Client: What is the target, and where does the binder sit?

Consultant: It is a DUF6932 family protein from Pedobacter, possibly just one domain. The site is a largely hydrophobic patch of helices and loops, with acidic residues alongside.

Client: Here is the target sequence: MIPNFDNTGYLPEGIYDATIAEYEQRFVYNVVRKEIHAGLLRLLKELKTIGCKSVFIDGSFVTLKEHPKDVDVCWDNRGVDLAEAEKKLPILWDMTHPRLAQQTLFRADVFPAFALEVGSKKMFLDFFQQIKHEEHIKKGIIKIDIL

And the starting minibinder, of 65 residues: MSEAERRRLERQLADAERVVARINRRYMAKHGGRSVLDADNDDPDKIMHVIFRSVAAQVRDRLRA

Consultant: All structures and binding changes here are computed, not measured. The binder's second helix lies across target W93, M95 and the loop from F114 to V118. Its first helix meets target D81, A83 and E86.

Client: Would N to D at position 41, M to L at 48 and V to T at 50 make the binder better?

Consultant: Probably not; predicted binding looks unchanged. Binder D41 still touches target V118, and T50, shaped like valine, keeps L116 and V118. L48 stays on target W93, trading E86 for M95. The starting sequence remains the working design.

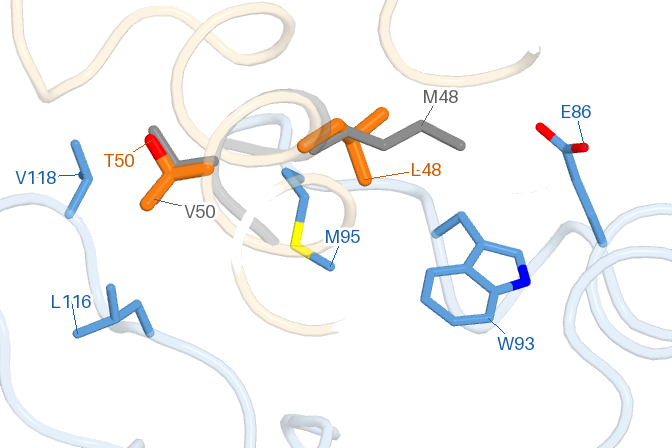
M to L at 48 and V to T at 50 near target W93, M95, L116 and V118, with old side chains gray, new ones orange and target residues blue. The close-ups each come from a single predicted structure, whose polar contacts are dashed; the text goes by what most predictions agree on, which may be fewer bonds.

Client: Does combining N to Y at position 41, K to I at 46 and Q to W at 58 favour binding or disfavour it?

Consultant: It strongly disfavours it in the prediction, leaving no reliable pose. Originally, binder N41 and K46 touch target V118, and Q58 hydrogen-bonds to the F114 backbone. Any of the substitutions could be responsible.

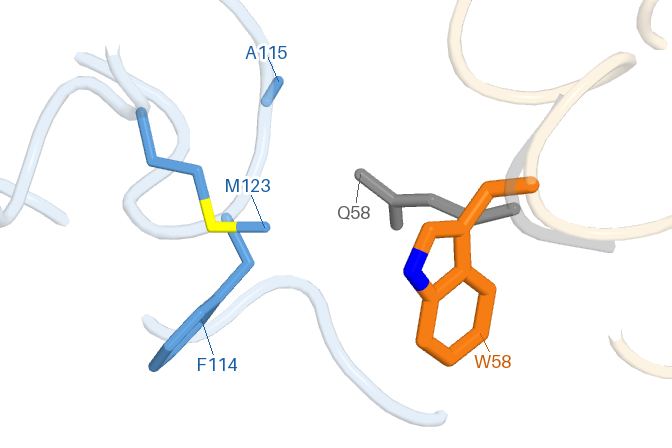
Q to W at 58, overlaid on the earlier pose, near target F114, A115 and M123.

Client: Would you expect I to Q at position 47 to loosen the binder's hold?

Consultant: No, the predicted hold is about the same. Glutamine rests against target M95 as isoleucine does, so this contact apparently accepts a polar tip. The working design keeps isoleucine.

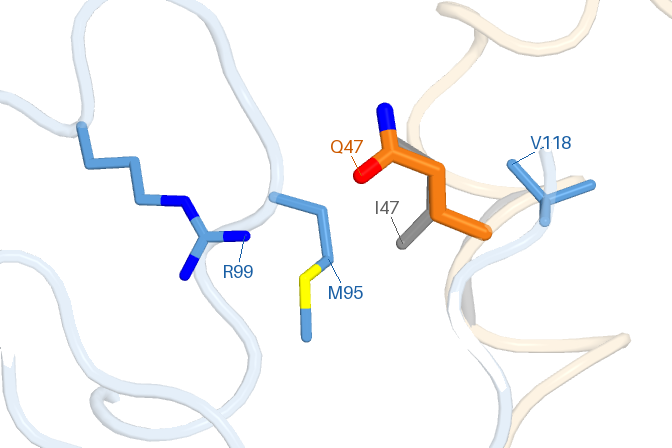
I to Q at 47 near target M95, R99 and V118.

Client: Would Q to E at position 12, I to V at 47 and Q to N at 58 improve it?

Consultant: Probably not; predicted binding is worse. Binder V47 keeps target M95 and D15 gains A83, but E12 leaves target D81, perhaps through charge repulsion. The shorter N58 loses the hydrogen bond and only grazes target F114. Their separate costs are unknown.

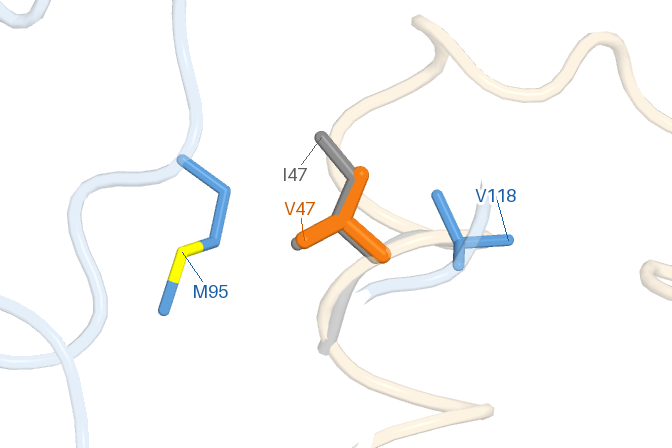
I to V at 47 near target M95 and V118.

Client: Does F to T at position 52 help or hinder?

Consultant: It hinders predicted binding greatly. The phenylalanine ring lies against target L82, E86 and W93. Threonine makes no lasting contact and the binder sits differently, suggesting that the large ring anchors it.

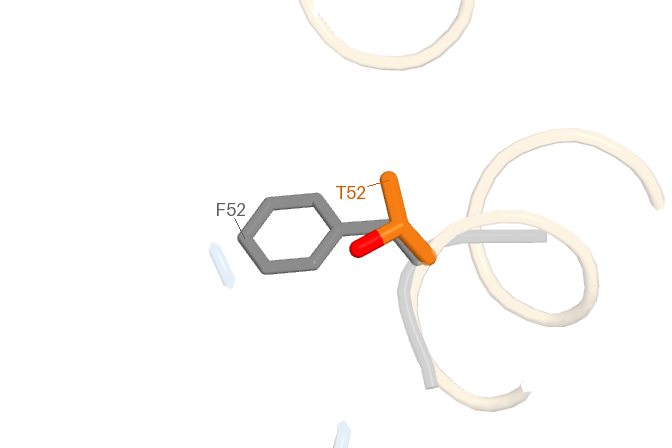
F to T at 52, with the old binder overlaid on the new pose.

Client: Would you expect Q to N at position 12, V to A at 19 and M to I at 48 to loosen the hold?

Consultant: Yes, the modelled hold loosens sharply, and the pose changes. Binder residue 12 moves from target D81 to L100 and T104, hydrogen-bonding to the latter. Residue 19 loses target A83, and 48 exchanges E86 and W93 for T96. These shifts may reflect the new pose more than any one side chain.

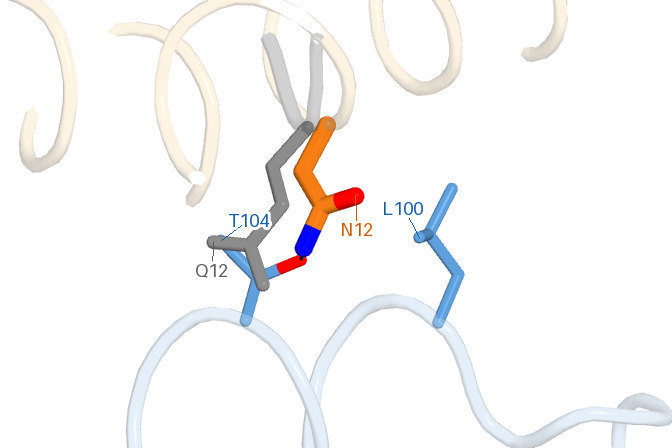
Q to N at 12 near target L100 and T104, with the old binder overlaid on the new pose.

Client: Would I to T at position 51 make the binder better?

Consultant: Probably not; the prediction is far worse, with no dependable pose. Isoleucine nestles among target M95, P112, A115 and F124. Threonine probably underfills that hydrophobic pocket and brings a hydroxyl that is costly to bury.

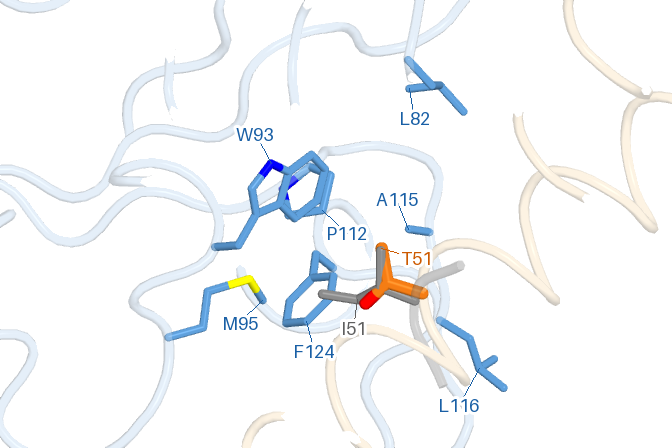
I to T at 51 among target M95, P112, A115 and F124.

Client: Does K to A at position 46 favour binding?

Consultant: It heavily disfavours predicted binding, and the binder's placement becomes uncertain. Lysine's long chain lies against target V118, though that modest contact hardly explains so large a loss. The earlier variant with isoleucine here also loses its pose, so lysine itself may matter.

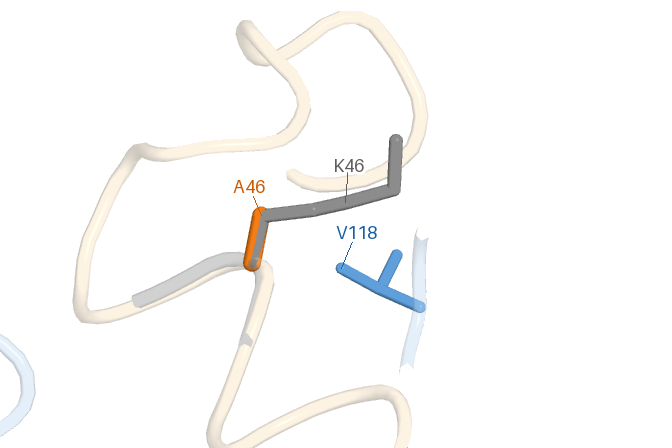
K to A at 46, overlaid on the earlier pose, beside target V118.

Client: Would you expect I to K at position 47 to weaken the hold?

Consultant: No, the computed hold barely changes. Lysine keeps the contact with target M95, plausibly through its hydrocarbon stem, with the charge free to face water. We still work from the starting sequence.

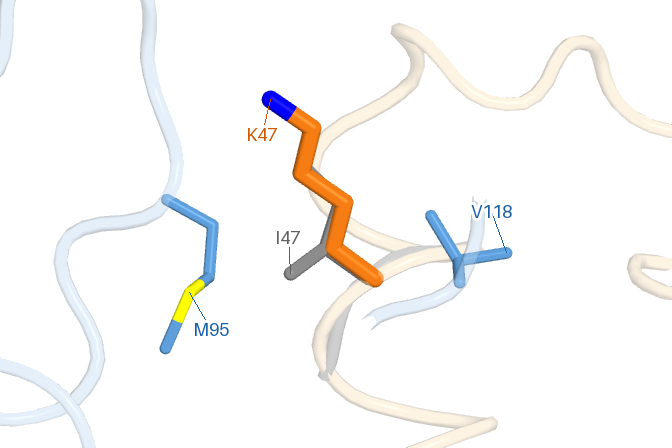
I to K at 47 near target M95 and V118.

Client: Would E to L at position 17, V to A at 20 and I to Q at 47 make it better?

Consultant: Probably, yes; predicted binding improves, and this becomes the working design. Binder Q47 keeps target M95, while I51 gains W93. Positions 17 and 20 make no consistent target contact before or after. Since glutamine alone is neutral, they presumably contribute indirectly, perhaps through the helix, but the contacts don't show how.

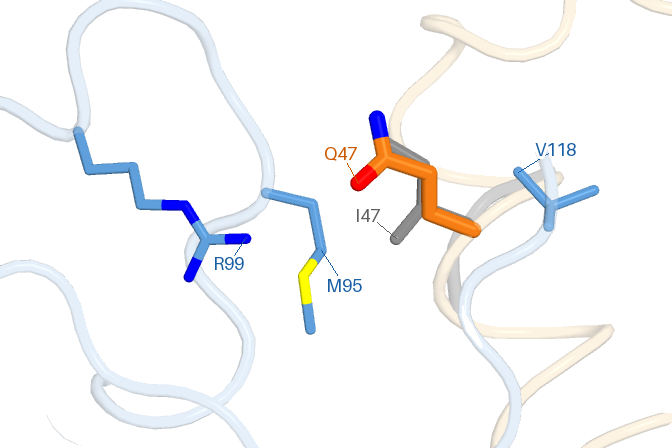
I to Q at 47 beside target M95, R99 and V118.

Client: On that design, does V to A at position 19 favour binding or disfavour it?

Consultant: Disfavours it, in the prediction. Valine packs against target A83, whereas alanine merely brushes E86. Binder F52 picks up A83, but that apparently doesn't make up for the lost bulk, so valine stays.

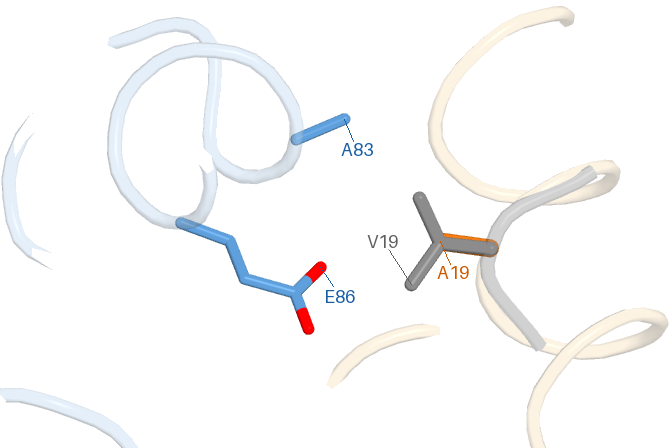
V to A at 19 near target A83 and E86.

Client: Would you expect F to K at position 52 to loosen the hold?

Consultant: Yes, the predicted hold is much looser, with no trustworthy pose. Lysine might seem a partner for target E86, but it removes the ring lying on L82 and W93. As with threonine, losing that broad hydrophobic surface is the likely cause.

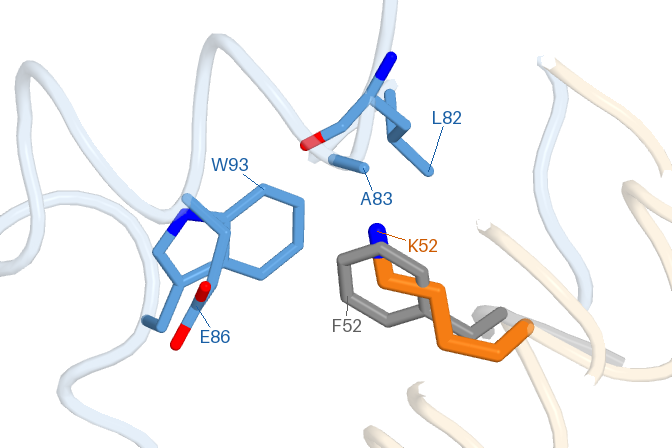
F to K at 52, overlaid on the earlier pose, near target L82, E86 and W93.

Client: Would A to L at position 16 improve the binder?

Consultant: Probably, yes; predicted binding is better, and the working design takes it. Alanine scarcely reaches target A83, while leucine packs against L82, plausibly extending the hydrophobic interface. Binder Q47 also gains target E117 and hydrogen bonds to the L116 and V118 backbone, although I51 loses W93.

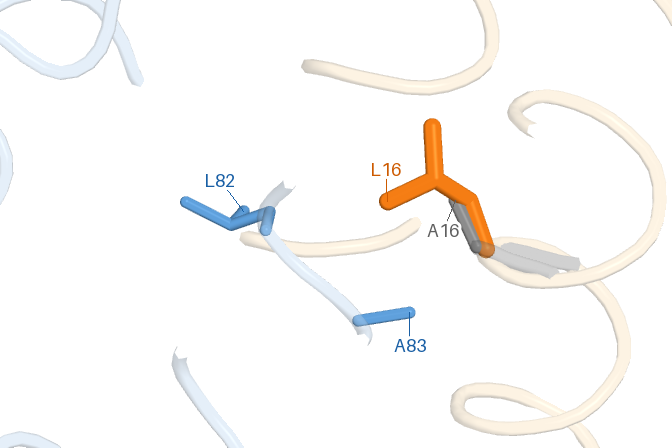
A to L at 16 near target L82 and A83.

Client: Do D to S at position 42, M to L at 48 and V to T at 50 favour binding or disfavour it?

Consultant: Neither, the prediction suggests. Binder residue 42 loses a marginal touch on target H97, L48 trades E86 for M95, and T50 keeps L116 and V118. Binder L16 leaves target L82, and Q47 loses E117 and its L116 bond, so no single contact clearly explains the previous gain. The working design stands.

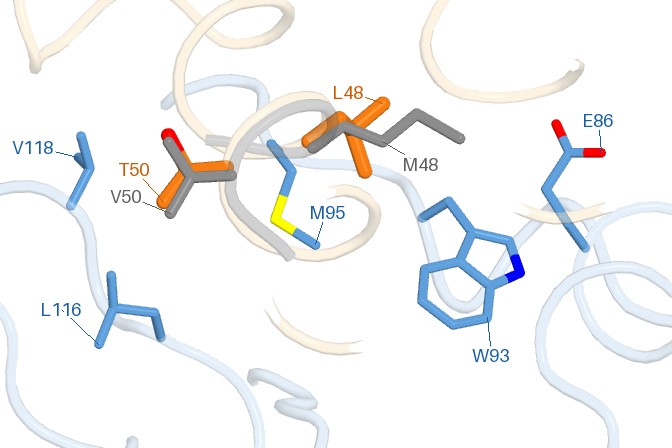
M to L at 48 and V to T at 50 near target W93, M95, L116 and V118.

Client: Would you expect M to L at position 48, alone, to loosen the hold?

Consultant: No, the predicted hold is much the same, and methionine stays. Leucine retains target W93 and again swaps E86 for M95. Binder Q47 loses target E117 and its backbone hydrogen bonds, which therefore look dispensable.

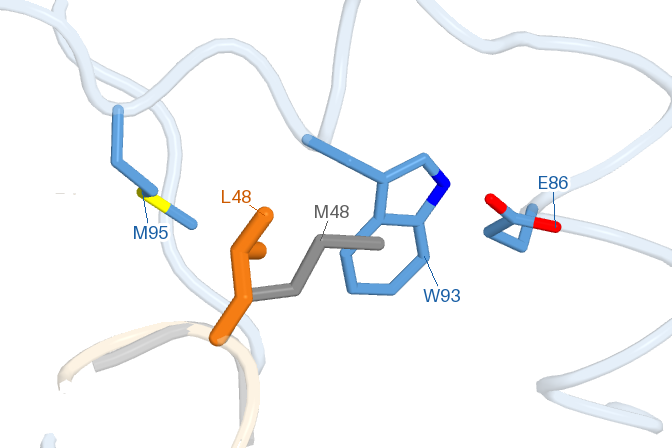
M to L at 48 near target E86, W93 and M95.

Client: Would D to G at position 15, N to D at 41 and M to L at 48 make it better?

Consultant: Probably not; predicted binding looks unchanged. Glycine removes a negative charge near target D81 but only skims A83, and its tendency to destabilise helices may offset any relief. Binder D41 adds target G119 to V118, L48 shifts as before, and V55 gains A115. Nothing is carried forward.

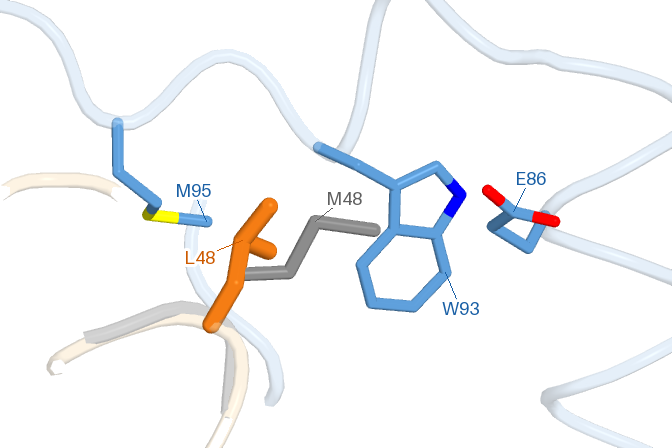
M to L at 48 beside target E86, W93 and M95.

Client: Which design comes out best overall?

Consultant: The one with A to L at position 16, E to L at 17, V to A at 20 and I to Q at 47. It is predicted to bind better than the start, with a confidently modelled interface.

Its sequence is: MSEAERRRLERQLADLLRVAARINRRYMAKHGGRSVLDADNDDPDKQMHVIFRSVAAQVRDRLRA

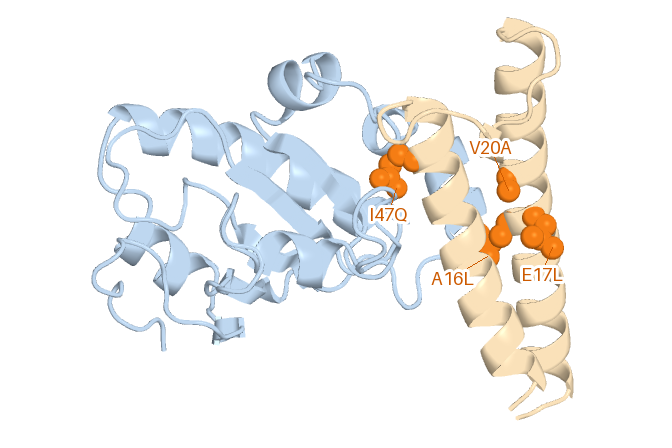
The final complex, with the target pale blue, the binder pale orange and side chains that differ from the start as orange spheres.

Client: What does this target want from a binder?

Consultant: The predictions favour a hydrophobic core, with binder F52 on target L82 and W93, and I51 among M95, P112, A115 and F124. They also favour keeping binder K46 beside target V118, and more bulk than alanine at 16 and 19, near target L82 and A83.

Around that core, the best design keeps binder R22's salt bridge to target E86, and hydrogen bonds from S54 and Q58 to the L116 and F114 backbone, though none is tested in isolation. Position 47 accepts isoleucine, glutamine or lysine, and 48 methionine or leucine. The predictions argue most strongly against threonine at 51, small polar or charged residues at 52, and trimming 46 to alanine.